A nanobody against a HicA family toxin

The nanobody covered a helix and the neighbouring strands of an addiction module toxin of the HicA family, from the Parcubacteria group. All structures and outcomes here came from computation, and none was checked by experiment.

Target: MPRFGRKVFSGEETVKILVKHFGFETVKTKGSHVKCRKEVDGRRITTIVPQHKELAPGTFLSALDLAEVTKEKFLIVANKKRK

Starting nanobody: DVQLQASGGGSVQAGGSLRLSCVASQNKQVEGSMGWYRQVPGSQRERVALIHIGIIQYAGSVEGRFTISRDNAKNSIYLQMNNLKPEDSAVYYCRALTEGEYWGQGTQVTVSS

Folding the sequences together gives this model.
Amino acid sequence: MPRFGRKVFSGEETVKILVKHFGFETVKTKGSHVKCRKEVDGRRITTIVPQHKELAPGTFLSALDLAEVTKEKFLIVANKKRK
Amino acid sequence: DVQLQASGGGSVQAGGSLRLSCVASQNKQVEGSMGWYRQVPGSQRERVALIHIGIIQYAGSVEGRFTISRDNAKNSIYLQMNNLKPEDSAVYYCRALTEGEYWGQGTQVTVSS
């Protein structure tokens, strides 16, 4: 796997960042998947994040795509958290 | 790599129906989301429908008329397009998000008045 100074995110980390920095709330889910939801201008945005220790790239990108959060904005916030 | 092959486009009269198919050619199932986008010349590509782990989303302009479905055994998605309108005329592309973003070649849909 190529190394670009970026880490692979866990499901737990991804949910925490979405909740803390992007205005999402968690919703009860079955099994190891967490639904995150927020409302924007009367519209409900929902994403789903598997609670794996390492999210596969497609799973990670799809979670952000559904959240309407660009990868760029997500990573900027994630890097600030790490200082 | 994922190769996507879209089919099912064609010409229909307004009010008609078409069913698009997109097959992902790889050894294992696509792990991420799949969806349909459309583009008319001179405009940006717009999302029409998306399917991922129990979540389905539609553009407002097609909701109630289009239905996306997924067959994991065939590594395929489909778009059933009912009550077609001239403004639905476009090239339709399938998209997969897996280790990267992959696009099919597109299939033309033309709806006549």
């Amino acid at each position: 796997m190529p190394r670009f100074g970026r880490k692979v995110f866990s499901g737990e980390e991804t949910v925490k960042i979405l909740v803390k920095h992007f205005g999402f709330e968690t919703v009860k889910t079955k099994g190891s998947h967490v639904k995150c939801r927020k409302e924007v201008d009367g519209r409900r945005i929902t994403t789903i994040v598997p609670q794996h220790k390492e999210l596969a790239p497609g799973t990670f990108l799809s979670a952000l795509d559904l959240a309407e959060v660009t990868k760029e904005k997500f990573l900027i916030v994630a890097n600030k958290k790490r200082k | 790599d994922v190769q996507l092959q879209a089919s099912g486009g064609g010409s229909v009269q307004a009010g008609g129906s078409l069913r698009l198919s997109c097959v992902a050619s790889q050894n294992k199932q696509v792990e991420g989301s799949m969806g349909w986008y459309r583009q008319v010349p001179g405009s940006q590509r717009e999302r029409v429908a998306l399917i991922h782990i129990g979540i389905i989303q539609y553009a407002g302009s097609v909701e109630g008329r289009f239905t996306i479905s997924r067959d994991n055994a065939k590594n395929s998605i489909y778009l059933q397009m009912n009550n077609l309108k001239p403004e639905d005329s476009a090239v339709y592309y399938c998209r997969a998000l897996t280790e990267g973003e992959y696009w099919g070649q597109g299939t033309q849909v033309t709806v006549s008045s």

Numbering ran sequentially along each chain, without an antibody scheme. The target's helix offered G58, L61, S62, D65 and L66, and its strands H33, T46, I48 and P50. Each step mutated the binder and was compared with the reference, the best design up to that point.

Step 1. G32→H added a ring in CDR1, where the glycine had only grazed target G58, T59 and S62. Predicted binding was much weaker, and no reliable complex emerged. There was probably too little room for histidine so close to the helix.

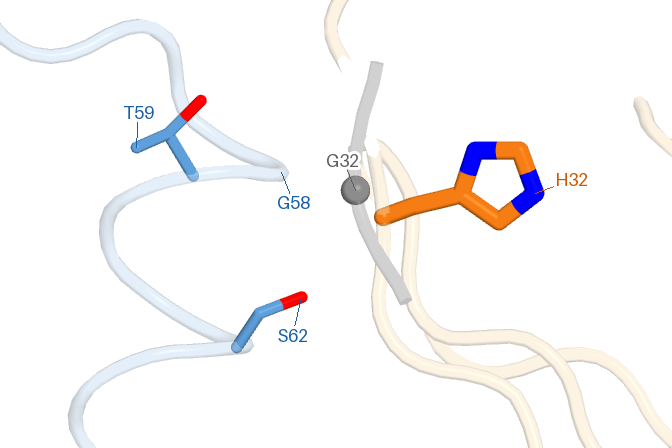
G32→H near target G58, T59 and S62, with the old side chain in gray, the new one in orange and target residues in blue. Only one of the repeated predictions is pictured each time, with dashes for its possible hydrogen bonds; the description keeps to bonds found in a majority of the models.

Step 2. G54→E replaced a CDR2 glycine that had no lasting contact with the target. The mutation was predicted to be helpful and entered the reference. The glutamate lay against target K35 and I48 and formed a salt bridge with the lysine, while binder E31 gained a backbone hydrogen bond with target T59. An idle position now offered both packing and a complementary charge, which likely explained the gain.

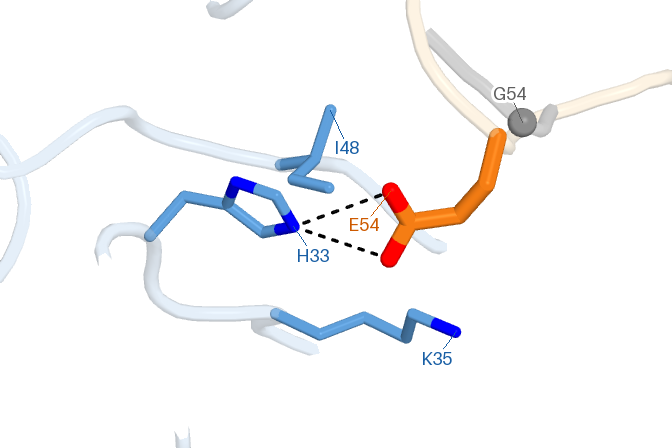
G54→E with target H33, K35 and I48.

Step 3. I53→T altered a CDR2 residue that had rested on target H33, I48 and P50. The calculation strongly disfavored it. Threonine kept only I48, and binder E54 lost its own contact with that residue. The smaller, polar side chain apparently could not cover this largely nonpolar patch.

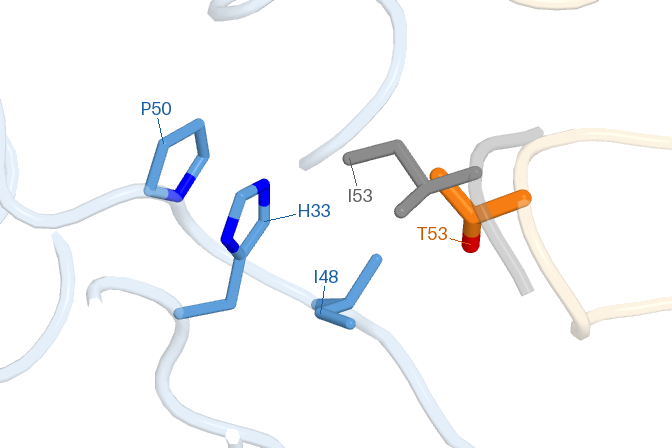
I53→T with target H33, I48 and P50.

Step 4. S33→T, I55→W and L97→F were made together. Binder S33 had hydrogen-bonded to target S62, I55 had packed against I48 and L66, and L97 had touched L61 and D65, with its backbone bonded to S62. The set was expected to hurt badly, and it gave no trustworthy pose. All three added bulk, so crowding was plausible, but this step could not single out a cause.

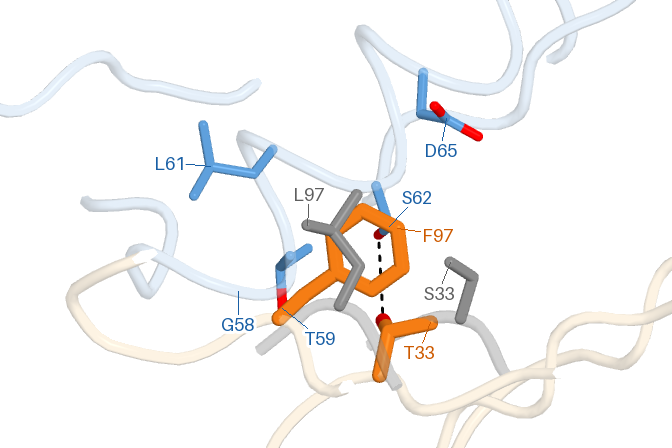
L97→F and S33→T with target G58, T59, L61, S62 and D65.

Step 5. L97→P changed the same CDR3 leucine, which lay on target L61 and D65 and bonded to S62. This was predicted to weaken binding. Proline touched only G58. The salt bridge from binder R95 to target D65 disappeared, as did the backbone bond from binder T98 to target G58. Proline is short, rigid and lacks an amide hydrogen, so it probably disturbed the loop as well as giving up packing.

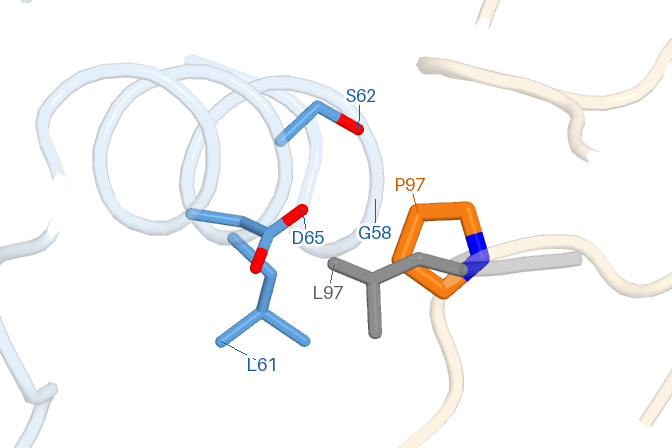
L97→P with target G58, L61, S62 and D65.

Step 6. G32→P, L50→N and I53→F came as a group. The glycine had brushed target G58 and S62, the leucine had contacted L66, and the isoleucine had covered H33, I48 and P50. The combination was predicted to be very harmful, and the binder could not be placed with confidence. A stiffened CDR1, lost nonpolar contact or an oversized ring could each have contributed.

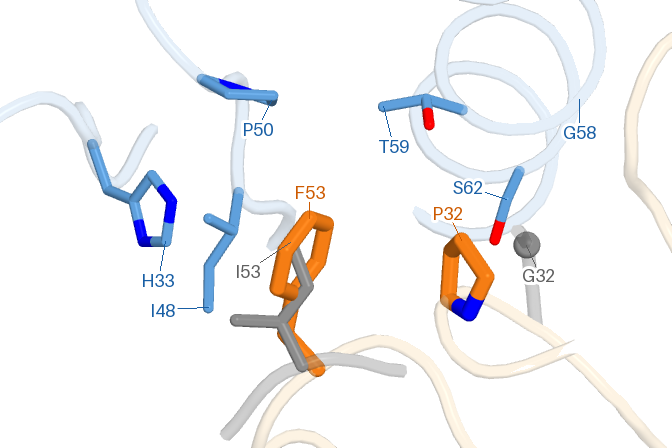
I53→F and G32→P with target H33, I48, P50, G58, T59 and S62.

Step 7. E31→W, I55→R and R95→S were combined. Binder E31 had touched target A56 and bonded to the T59 backbone, I55 had sat on I48 and L66, and R95 had paired with D65. Predicted binding was far weaker, with no dependable pose. The set removed a salt bridge and put a charge on a nonpolar patch, though neither effect was isolated.

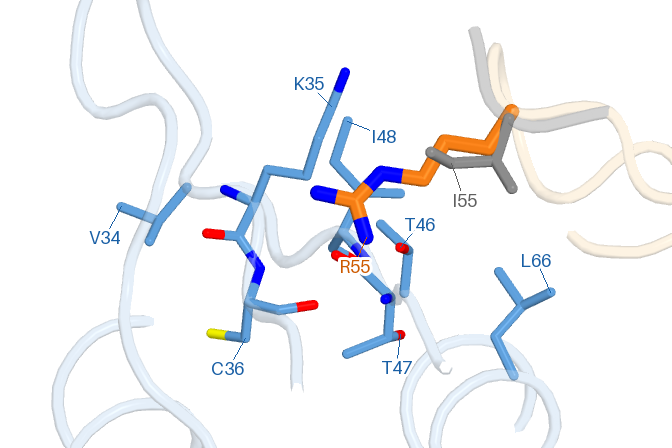
I55→R, laid onto the earlier design's pose, with target V34, K35, C36, T46, T47, I48 and L66.

Step 8. E31→D shortened the CDR1 residue that had rested on target A56 and shared a backbone bond with T59. The calculation favored it, and it was carried forward. Aspartate packed against A56 and G58, its side chain hydrogen-bonded to the backbone of G58 and T59, and its own backbone bonded to T59. The first turn of a helix exposes amide groups, and the shorter acid seemed well placed to cap them.

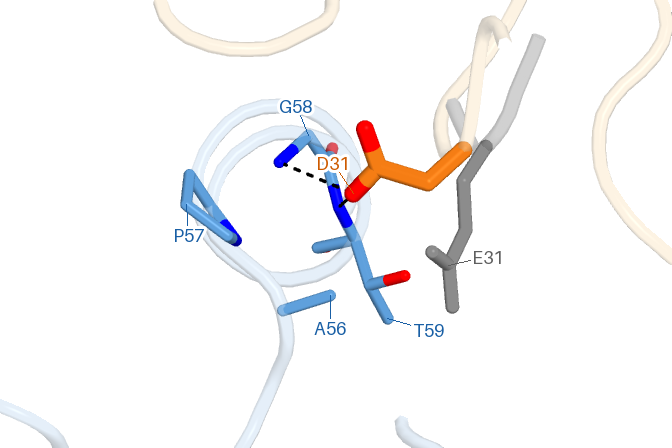
E31→D with target A56, P57, G58 and T59.

Step 9. I55→L moved the branch point of a side chain lying on target I48 and L66. It was predicted to be harmless but no help, so the reference stood. Leucine also reached target T46 and T47, while binder I53 lost contact with I48 and binder E54 stopped packing on K35. The gains and losses may have cancelled.

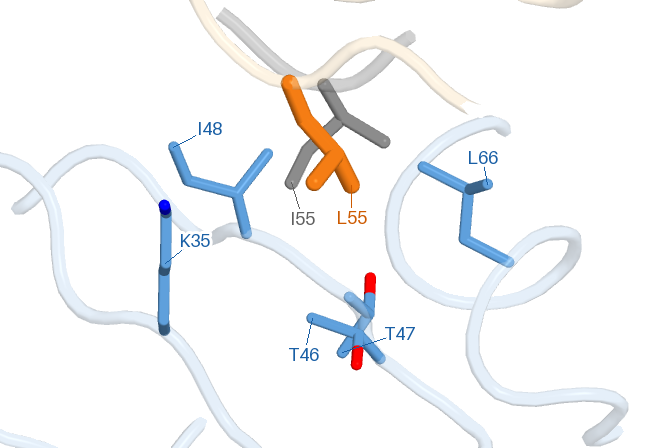
I55→L with target K35, T46, T47, I48 and L66.

Step 10. L97→F was tried alone, on a leucine that now touched target S62 and D65. It was expected to hurt severely. The ring contacted target G58, L61, S62 and D65, so the wider footprint did not explain the result. Together with step 5, this suggested that the site needed leucine's particular size and flexibility. The mutation may also have accounted for much of step 4.

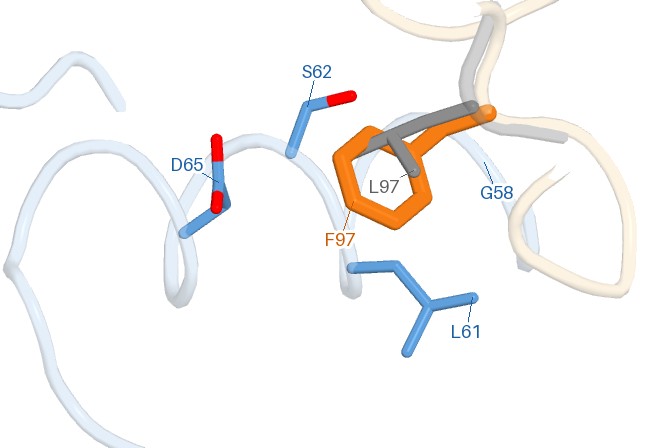
L97→F with target G58, L61, S62 and D65.

Step 11. I53→L, I55→L and T98→S were introduced together. Binder I53 had covered target H33, I48 and P50, I55 had covered I48 and L66, and T98 had bonded backbone to backbone with G58. The trio was predicted to strengthen binding, and all three joined the reference. Those contacts survived, L55 added target T46, and binder E54 shifted its packing from K35 to H33. The leucines may have fitted the strands better as a pair. I55→L alone had been neutral, however, and the other mutations were not isolated, so none could be credited.

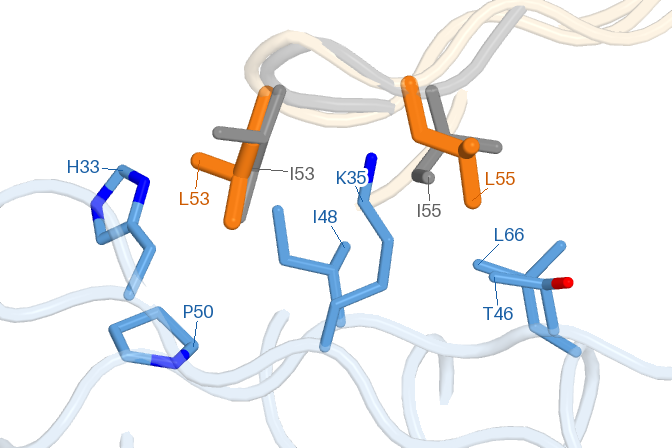
I55→L and I53→L with target H33, K35, T46, I48, P50 and L66.

Step 12. V30→S, H52→F and S98→T were applied at once. The valine had no stable target contact, the histidine had lain on target S62 and L66, and the serine had held the backbone bond to G58. Predicted binding was about the same, and none was kept. S30 stayed uninvolved, while F52 extended to target I48, T59 and A63. T98 lost the G58 bond and binder D31 lost its bond to the T59 backbone, perhaps offsetting the extra packing.

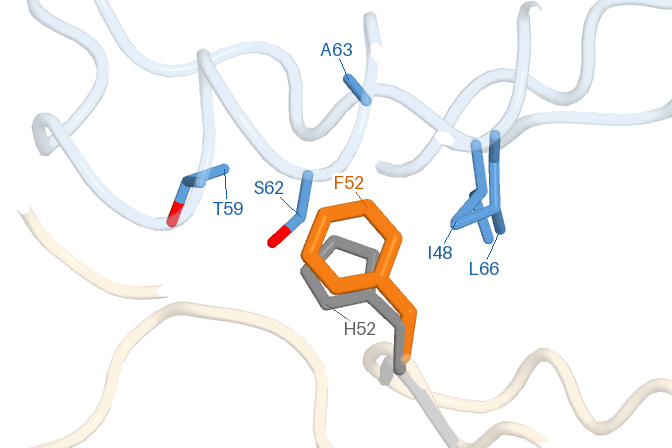
H52→F with target I48, T59, S62, A63 and L66.

Step 13. H52→F alone replaced the CDR2 histidine that touched target S62 and L66. It was expected neither to help nor to hurt, and histidine stayed. Phenylalanine held those contacts and added I48 and T59. The site seemed to accept either ring without rewarding the broader coverage.

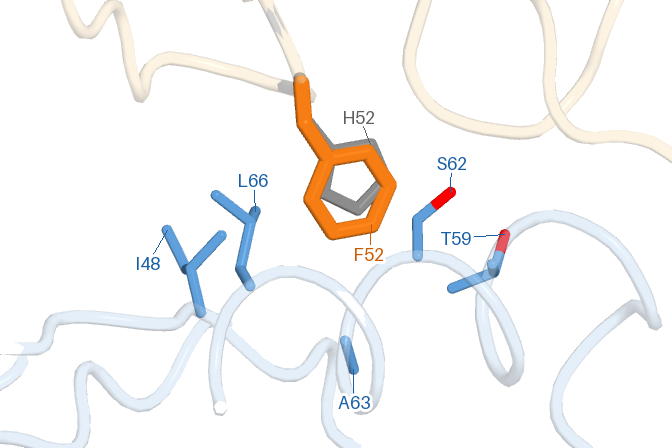
H52→F with target I48, T59, S62, A63 and L66.

Step 14. S33→W enlarged a CDR1 residue that had hydrogen-bonded to target S62 through both backbone and side chain. This was predicted to be harmful. Tryptophan kept the backbone bond, packed on S62 and L66, and bonded to D65. However, binder R95 lost its salt bridge to D65, and binder L55 lost contact with L66. The large ring appeared to win its contacts by displacing its neighbours.

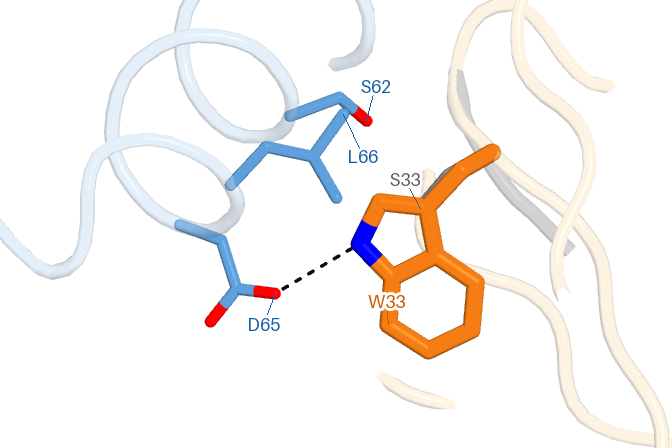
S33→W with target S62, D65 and L66.

Step 15. H52→F, S98→T and G100→Y were grouped. Binder H52 had contacted target S62 and L66, S98 had bonded to the G58 backbone, and G100 had skimmed L61. The calculation showed no real preference, leaving the reference unchanged. F52 again spread over more of the target, T98 again lost the G58 bond, and Y100 found no consistent partner. Position 100 probably lay outside the working interface.

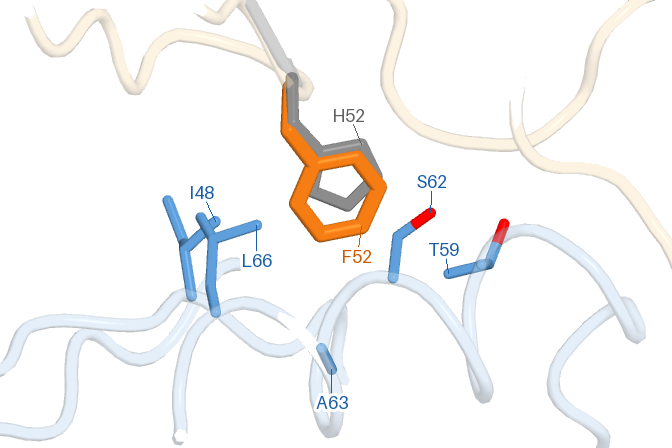
H52→F with target I48, T59, S62, A63 and L66.

Step 16. Q57→I changed a CDR2 residue in only faint contact with target T46 and L66. Predicted binding hardly moved, and glutamine was retained. Isoleucine touched the same residues just as lightly, likely sitting too far out for its nonpolar surface to matter.

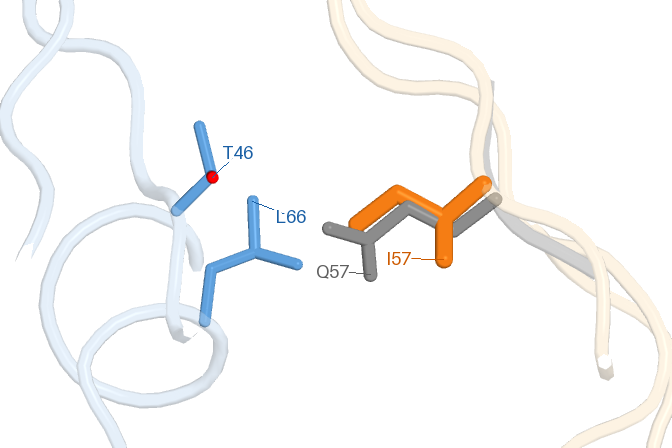
Q57→I with target T46 and L66.

Step 17. S98→A removed the hydroxyl from the CDR3 residue bonded to the backbone of target G58. The mutation was predicted to be harmless, with no gain, and was not adopted. Alanine preserved the bond, which ran through the main chain and evidently needed no hydroxyl.

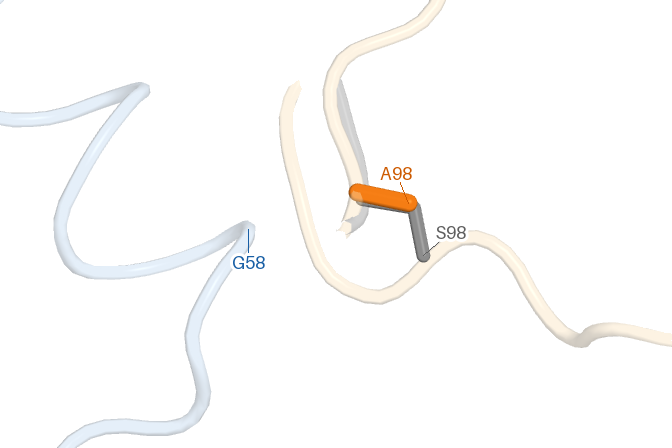
S98→A with target G58.

The best design was the reference from step 11, carrying E31→D, I53→L, G54→E, I55→L and T98→S. Its predicted binding was much stronger than that of the start, and its interface was modelled with confidence.

Final nanobody: DVQLQASGGGSVQAGGSLRLSCVASQNKQVDGSMGWYRQVPGSQRERVALIHLELIQYAGSVEGRFTISRDNAKNSIYLQMNNLKPEDSAVYYCRALSEGEYWGQGTQVTVSS

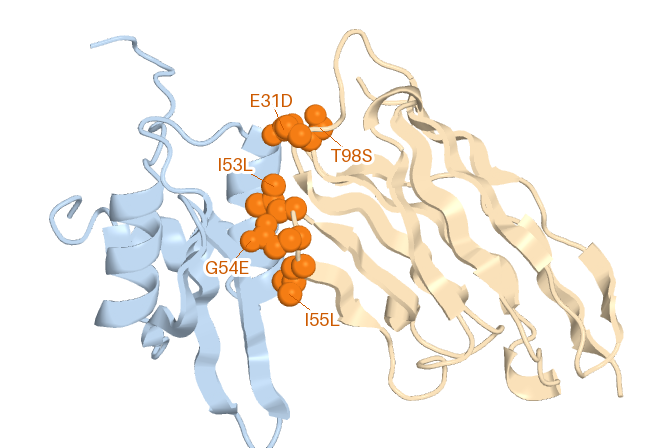
The final complex, with the target in pale blue, the binder in pale orange and side chains differing from the start as orange spheres.

Along the target's helix, the predictions favored precisely placed polar groups: aspartate at binder position 31 to cap G58 and T59, a small serine at 33 to bond with S62, and arginine at 95 to pair with D65. Leucine at 97 was preferred against target L61, S62 and D65. Serine and alanine served equally at 98, as did histidine and phenylalanine at 52.

Over the strands and target L66, they favored medium aliphatic side chains at binder positions 53 and 55, with L50 also resting on L66. Glutamate was preferred to glycine at 54. It first paired with target K35, but in the final model it hydrogen-bonded to H33 and packed on H33 and I48.

The predictions disfavored bulky rings at binder positions 32, 33 and 97, proline at 97, and a small polar residue at 53. Extra contacts alone did not bring stronger predicted binding, least of all when they displaced existing ones.